The starting design is an 89-residue minibinder that lays its third strand alongside a strand of its target, the succinoglycan biosynthesis protein ExoI from Rhodobacterales. All structures and binding effects described here are computed predictions, not laboratory measurements.

Target sequence: MKRILTAASFILATTALAGGTYVRDADTIVVDGTPVRLNGVDAPELGTRSGRNAKRWMVNYLRGKTVTCDLNGERTYDRWVGVCYADGQDVGAAVIAAGHALDCPRYSGGRYRKLETAAAKSRLKRAGYCR

Starting binder sequence: VAERIVEYRMTPDRRGNLSIRGRFSNGRQRLMVIPRRGGPSAAYYRAVLRDPRDRRELMEIVRRAESNEELERLVREFLARRRRRARRQ

Predicted structure:
Amino acid sequence: MKRILTAASFILATTALAGGTYVRDADTIVVDGTPVRLNGVDAPELGTRSGRNAKRWMVNYLRGKTVTCDLNGERTYDRWVGVCYADGQDVGAAVIAAGHALDCPRYSGGRYRKLETAAAKSRLKRAGYCR
Amino acid sequence: VAERIVEYRMTPDRRGNLSIRGRFSNGRQRLMVIPRRGGPSAAYYRAVLRDPRDRRELMEIVRRAESNEELERLVREFLARRRRRARRQ
């Protein structure tokens, strides 16, 4: 396969001035213009203080790091479901270990359960769809 | 790895980041963004992307890597080898 054959793809990467990584919220990051829903991460909504704090943490955490994502082919609205890594560290694991999100076991199979902090479990409410 | 890459793209941006993307025949995708900080310049990436052997080698790394740690390591090793070769002239 040739890089040049996707010339139309180069032209349409306009909204974020092409590539890079930025944070929509603590469970959704945009990687090369693709919104990625972090699989198995239940973060508070942006309209809450906890959600704004979680987003701020994620912005700082990702700054200057190489980000890779494996997208499993599932979509949810405008987002692709995936697992991302920053300098080799699982981003979902990091945000949960930092106390800014909870594991979502319906989708993670419990992958992040042991990383949840006591403070986050007492402060945050797990979404009903995560059970 | 049995899956084929059916679409592959590498795109340097104006800030000097390099984006690498591969889409596989089974609908999986692999994305990678290398920030300019601590990495090669945009001019270097453009030179790599003009060389069909380098493009092919990077595509194969994206296809065959078995983890994200391996992907990042292999890409970094490739860029380092290419940089040594770039001292050619």
């Amino acid at each position: 396969m040739k890089r040049i054959l996707t010339a139309a793809s180069f032209i349409l990467a306009t909204t974020a001035l092409a590539g890079g990584t930025y944070v929509r919220d603590a469970d959704t990051i945009v990687v090369d213009g693709t919104p990625v829903r972090l699989n198995g991460v239940d973060a508070p909504e942006l309209g809450t203080r906890s959600g704004r704090n979680a987003k701020r943490w994620m912005v700082n955490y990702l700054r200057g790091k190489t980000v890779t994502c494996d997208l499993n082919g599932e979509r949810t609205y405008d987002r692709w479901v995936g697992v991302c890594y920053a300098d080799g560290q699982d981003v979902g694991a990091a945000v949960i270990a930092a106390g800014h999100a909870l594991d979502c076991p319906r989708y993670s199979g419990g992958r992040y359960r042991k990383l949840e902090t006591a403070a986050a479990k007492s402060r945050l409410k797990r979404a009903g769809y995560c059970r | 790895v049995a899956e084929r890459i059916v679409e592959y793209r590498m795109t340097p941006d104006r800030r000097g980041n390099l984006s690498i993307r591969g889409r596989f025949s089974n609908g999986r995708q692999r994305l990678m963004v290398i920030p300019r900080r601590g990495g090669p310049s945009a001019a270097y990436y453009r030179a790599v992307l003009r060389d069909p052997r380098d493009r092919r080698e990077l595509m194969e790394i994206v296809r065959r890597a078995e983890s994200n740690e391996e992907l990042e390591r292999l890409v970094r090793e490739f860029l380092a080898r290419r940089r040594r070769r770039a001292r050619r002239q």

Binder Q29, L31 and V33 form backbone hydrogen bonds with target L71, C69 and V67, respectively. On one side of this pairing, the binder's R9, S19 and R21 gather around target D32. On the other, binder R30 forms a salt bridge with target D70, while the third helix rests against target T66, T68 and Y85. Each trial mutates the best design so far, the incumbent, and is judged against it. Mutations always refer to the binder.

In trial 1, the E69P mutation is predicted to boost affinity for the target. The glutamate, in the third helix, only grazes target G88, whereas proline sits against target Y85. A compact, nonpolar ring plausibly suits that aromatic surface. E69P is carried forward.

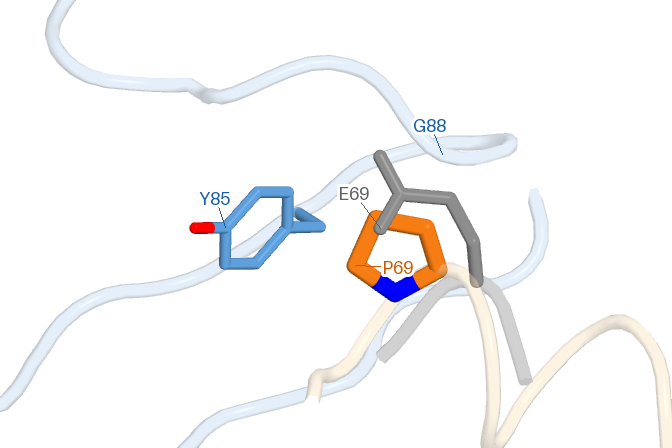
E69P near target Y85 and G88, with the old side chain gray, the new one orange and target residues blue. Only one of the repeated predictions is pictured each time, with dashes for its possible hydrogen bonds; a bond that most other predictions lack is treated as absent in the text.

Trial 2 makes a neighbouring change, N68K, and the predicted outcome is a steep decline in binding. Asparagine lies against target T68 and Y85. Lysine keeps Y85 and forms a salt bridge with target D70, but gives up T68, and binder P69 loses its contact with Y85. The longer side chain seems to cost more in fit than its charge repays.

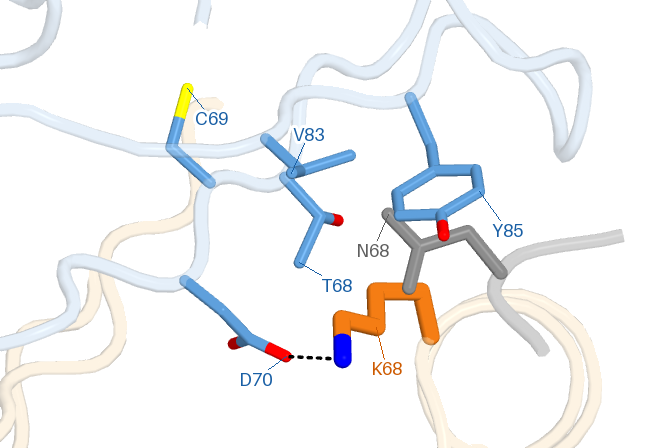
N68K with target T68, D70 and Y85.

Trial 3's variant, P35R with L71V, has lower predicted affinity than the incumbent. In the loop after the third strand, arginine retains proline's contacts with target G64, K65 and T66 and adds hydrogen bonds. In the helix, the shorter valine loses leucine's contact with target T68. Binder M32, R37 and E72 also lose contacts, so the loop, the helix or both may be seated less well.

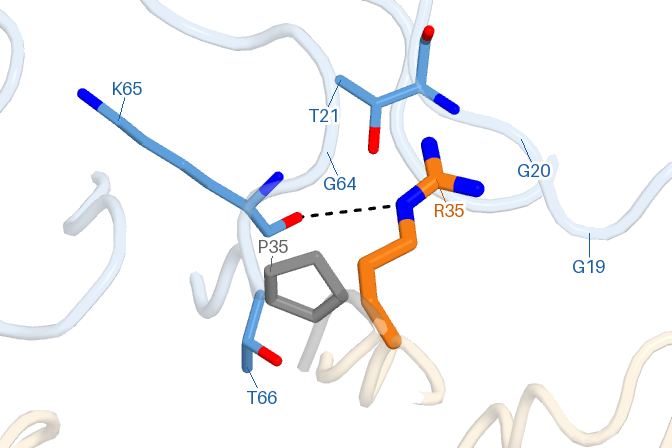
P35R with target G64, K65 and T66.

In the presence of R21I and N68Q, in trial 4, predicted binding is greatly diminished, and the binder has no reliable placement. Isoleucine cannot reproduce the salt bridge to target D32 or the hydrogen bonds to D32 and T34 that R21 makes from the second strand. Glutamine lengthens the side chain facing target T68 and Y85. Either could be responsible.

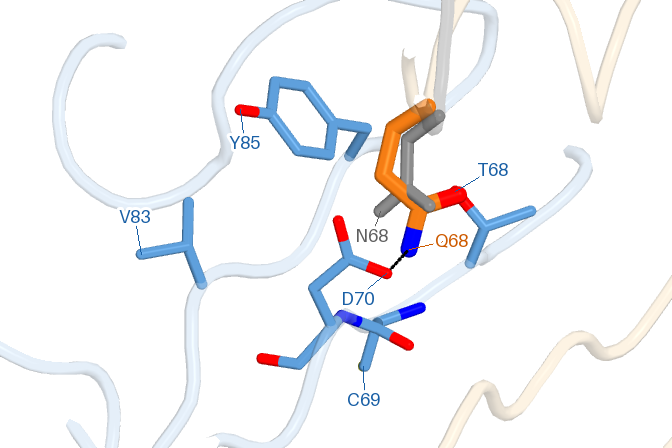
N68Q with target T68, D70 and Y85.

As for trial 5, the design with R28E and R37Y is expected to bind much more loosely. Position 28, on the third strand, touches target N72 with either charge. The clearer loss is in the loop, where R37 forms a salt bridge with target D87 and a hydrogen bond to the backbone of target G64, and tyrosine merely brushes G64. Binder L71 also leaves target T68. Losing R37 is a likely cause, though the charge reversal may contribute.

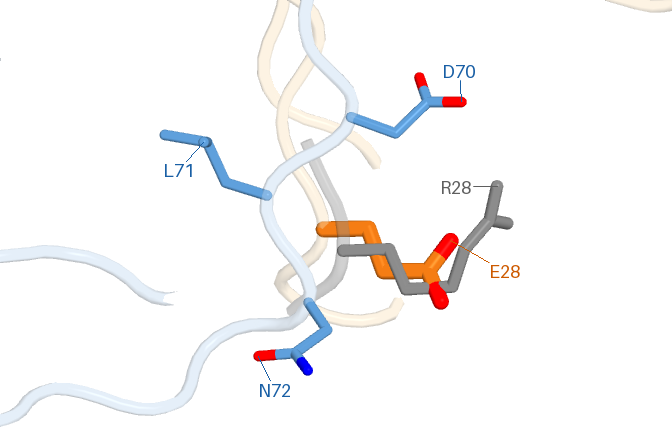
R28E with target D70, L71 and N72.

In trial 6, the I34R and R37S mutations severely compromise predicted affinity. Position 34, on the third strand, hardly meets target T66 before or after. Serine is neutral and short, and loses R37's bonds to target D87 and G64, while binder L71 again leaves target T68. This strengthens the case for arginine at 37 without isolating it.

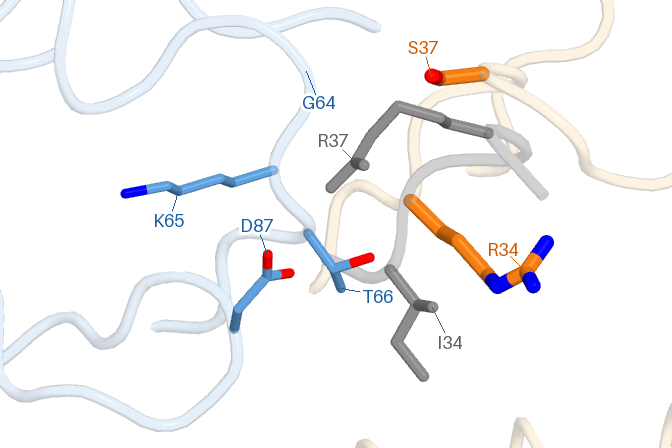
R37S and I34R with target G64, K65, T66 and D87.

Trial 7 introduces R9W on the first strand, and the result is a decline in predicted binding. Although R9 pairs with target D32 in the starting design, it has no persistent contact in the incumbent, and neither does tryptophan. Binder D13 and L31 even gain contacts, so the contacts do not explain the decline. Positive charge near D32 may help at a distance.

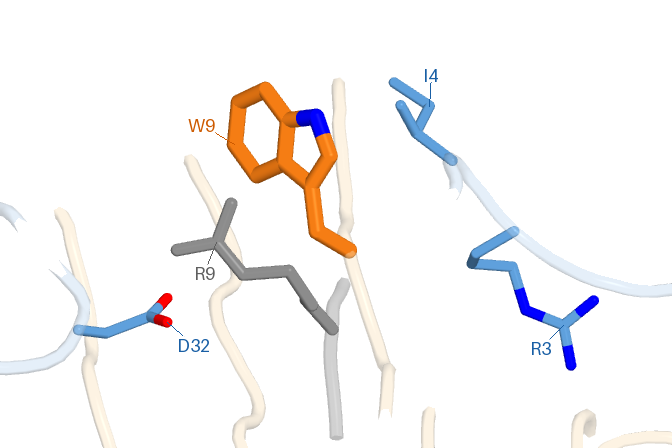
R9W with target R3, I4 and D32.

The trial 8 variant, D13E with R30N, has far lower predicted affinity. Its position on the target is uncertain, so only the old contacts can guide us. D13, on the first strand, just skims target G19 and G20, while R30 holds the salt bridge to target D70. A neutral asparagine cannot replace that charge, making it the stronger suspect.

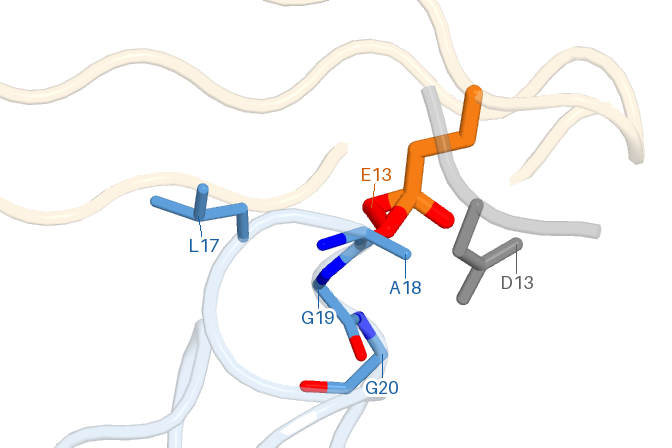
D13E with target L17, A18, G19 and G20.

With P35T in trial 9, binding appears sharply diminished in the model. Threonine stays against target G64 and K65 and adds hydrogen bonds to G64 and T66, but binder R37 loses its salt bridge to target D87. Proline may hold the loop in a shape that positions R37, which would also fit the R37 hydrogen bond lost in trial 3.

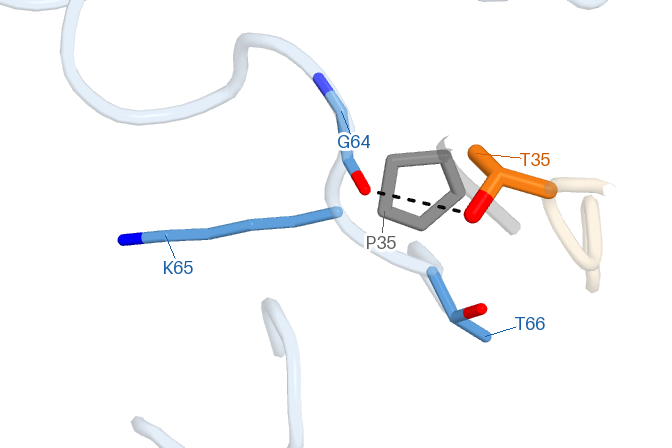
P35T with target G64, K65 and T66.

Turning to trial 10, the R30A binder is predicted to bind far more loosely. Alanine removes the salt bridge to target D70, and no dependable arrangement of the complex emerges. Because this mutation comes alone, it shows directly that the prediction depends on R30, whose loss could account for trial 8.

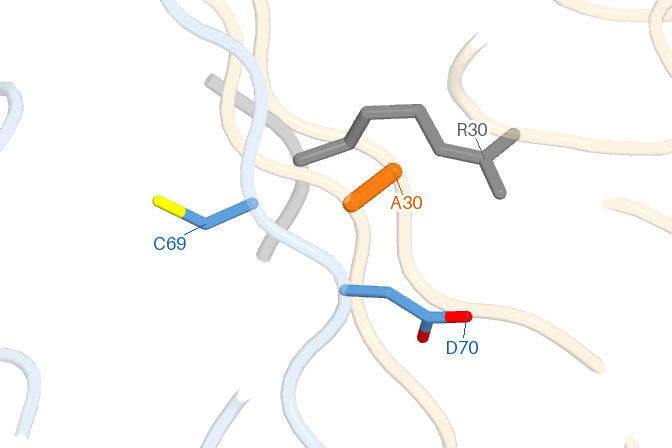
R30A with target C69 and D70.

In trial 11, the N17H and P69T mutations reduce predicted affinity. On the second strand, histidine makes fuller contact with target G20 than asparagine does. In the helix, threonine trades proline's contact with target Y85 for a glancing approach to Y85 and G88. That may outweigh the gain, but the two effects cannot be separated.

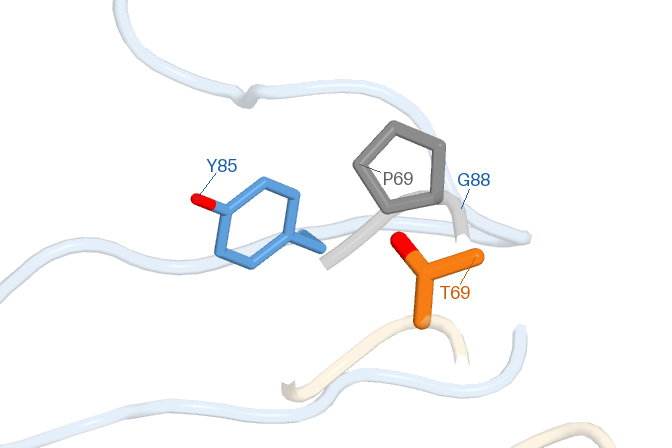
P69T with target Y85 and G88.

Trial 12 makes two changes to the third strand, R30W and I34H, and predicted binding falls steeply. Histidine gains a hydrogen bond to target T66, but tryptophan only grazes target C69 and D70, and binder L71 loses target T68. Bulk is apparently no substitute for the charge of R30.

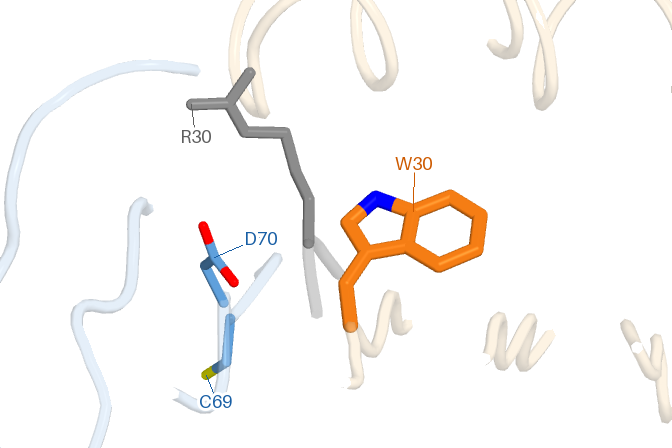
R30W with target C69 and D70.

Variant Q29Y, in trial 13, has lower predicted affinity than the incumbent. Tyrosine preserves glutamine's backbone pairing and contact with target L71 and also reaches target W80. At the far end of the strand, however, binder R37 loses its salt bridge to target D87. The ring may nudge the binder enough to offset its local gain.

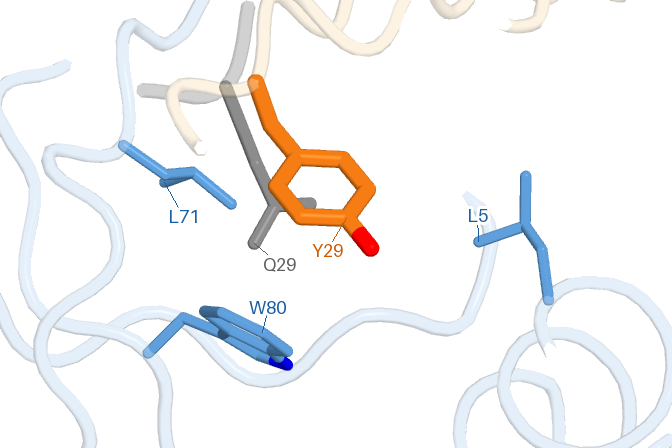
Q29Y with target L5, L71 and W80.

With R14K and L31R in trial 14, predicted binding is greatly weakened, and the model cannot place the binder with confidence. R14 is a loop residue with no lasting target contact, while L31 nestles among target V31, T34 and L71. Putting a charge into that largely hydrophobic patch is the likelier cause.

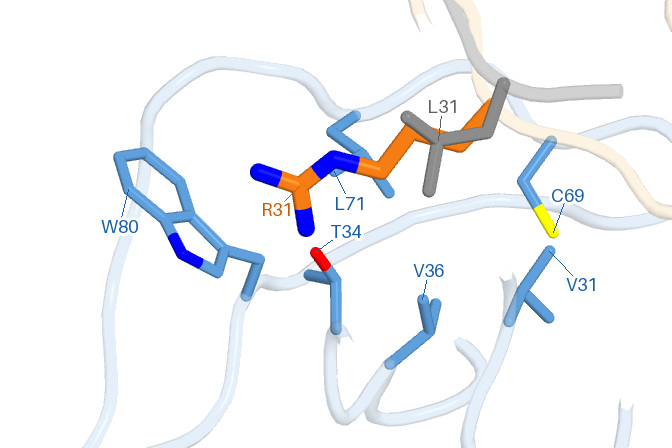
L31R, laid onto the earlier design's pose, with target V31, T34, C69 and L71.

As for trial 15, the design with T11R and S19N is expected to bind much more tightly. On the first strand, T11 makes no stable contact, whereas arginine reaches target D32 with a salt bridge. On the second, asparagine gives up serine's hydrogen bond to D32 but stays against it, touches target G19 and bonds to the backbone of target G20. Binder D13 also gains a hydrogen bond to that backbone. Glycines leave the main chain exposed, so the pair plausibly serves both the acid and the loop beside it. Both mutations are carried forward and share the credit.

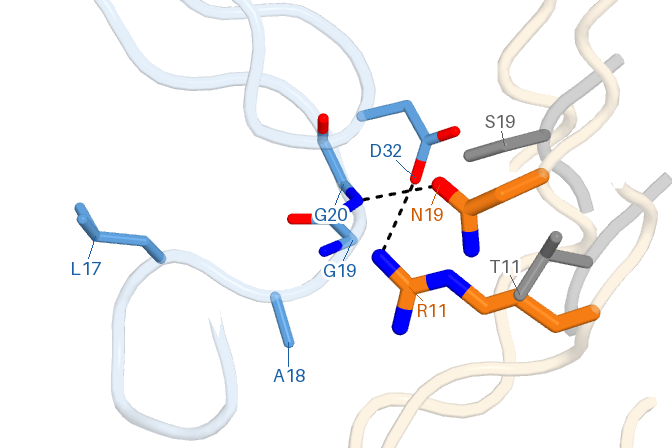
S19N and T11R with target G19, G20 and D32.

In trial 16, the P69E and R82F mutations leave predicted affinity about the same. Glutamate gives up proline's contacts with target Y85 and G88, and position 82, further along the helix, stays clear of the target with either residue. This qualifies trial 1: proline may matter less in this incumbent, or R82F may compensate in a way the contacts do not reveal. The incumbent stays, with P69 and R82.

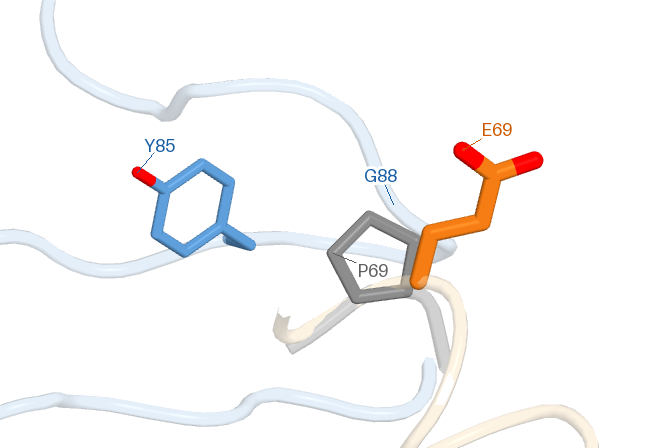
P69E with target Y85 and G88.

Trial 17 brings R30H and V33H to the third strand, and the predicted outcome is a large decline. H30 loses the salt bridge to target D70. H33 keeps the backbone pairing with target V67 and the contact with target G20, but exchanges target D32 for T21. The binder shifts, separating its R9 from D32 and its D13 from the glycine loop. Losing R30 could suffice, so the cost of V33H is unknown.

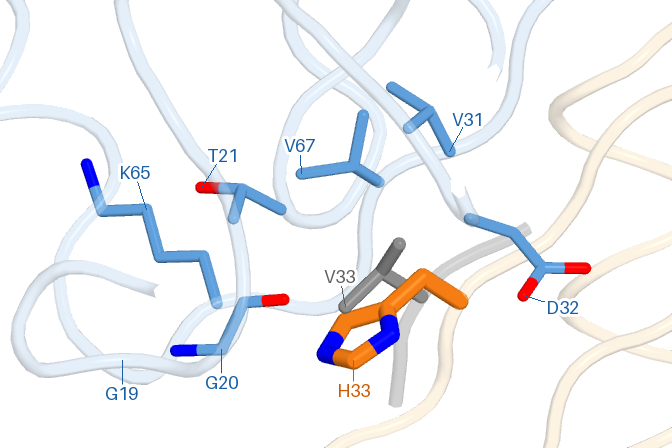
V33H with target G20, T21, D32 and V67.

The trial 18 variant, P12V with P40R, has higher predicted affinity than the incumbent. Neither position, on the first strand and in a loop respectively, holds a target contact before or after, and binder N19 and E72 actually lose contacts. The interface therefore does not explain the gain, though valine generally suits a strand better than proline. Both mutations are kept.

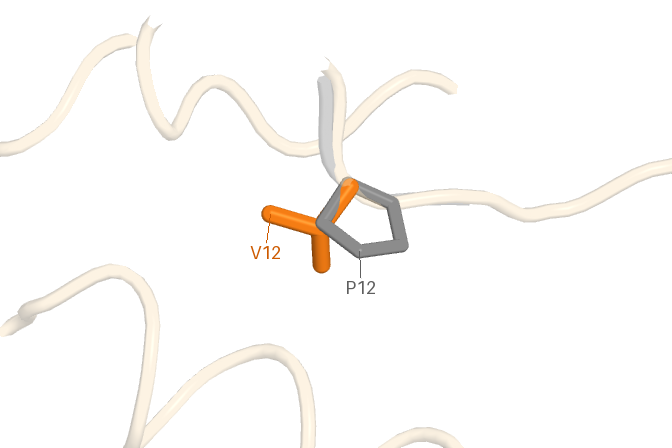
P12V, with no target residue close enough to be drawn.

This last variant is the best design overall. It carries T11R, P12V, S19N, P40R and E69P, is predicted to bind far better than the start, and has a confidently modelled interface.

Final binder sequence: VAERIVEYRMRVDRRGNLNIRGRFSNGRQRLMVIPRRGGRSAAYYRAVLRDPRDRRELMEIVRRAESNPELERLVREFLARRRRRARRQ

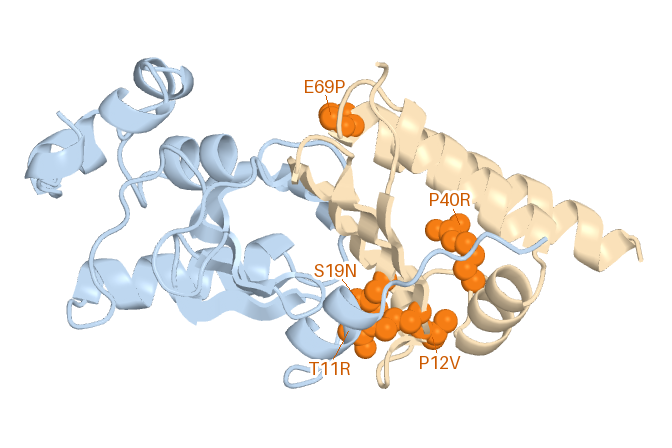
The final complex, with the target pale blue, the binder pale orange and side chains that differ from the start as orange spheres.

The predictions favor a binder that pairs its third strand with target V67 through L71 and meets the surrounding acids with arginines. Binder R30 opposite target D70 is the clearest requirement. R9, R11 and R21 around target D32, and R37 at target D87, follow the same pattern, though only R9 among them is tested alone. Between these charges, the favored design keeps hydrophobic L31 against target V31 and L71, compact V33 beside target G20, and polar D13 and N19 bonded to that glycine's backbone. Proline at 35 appears to shape the loop, while N68 and L71 seat the binder's helix on target T68, with P69 a useful but apparently dispensable partner for target Y85.

The predictions argue against removing these arginines, putting charge at 31, lengthening 68, replacing P35 or placing tyrosine at 29. A new hydrogen bond or aromatic contact is a poor bargain here when it disturbs an existing salt bridge.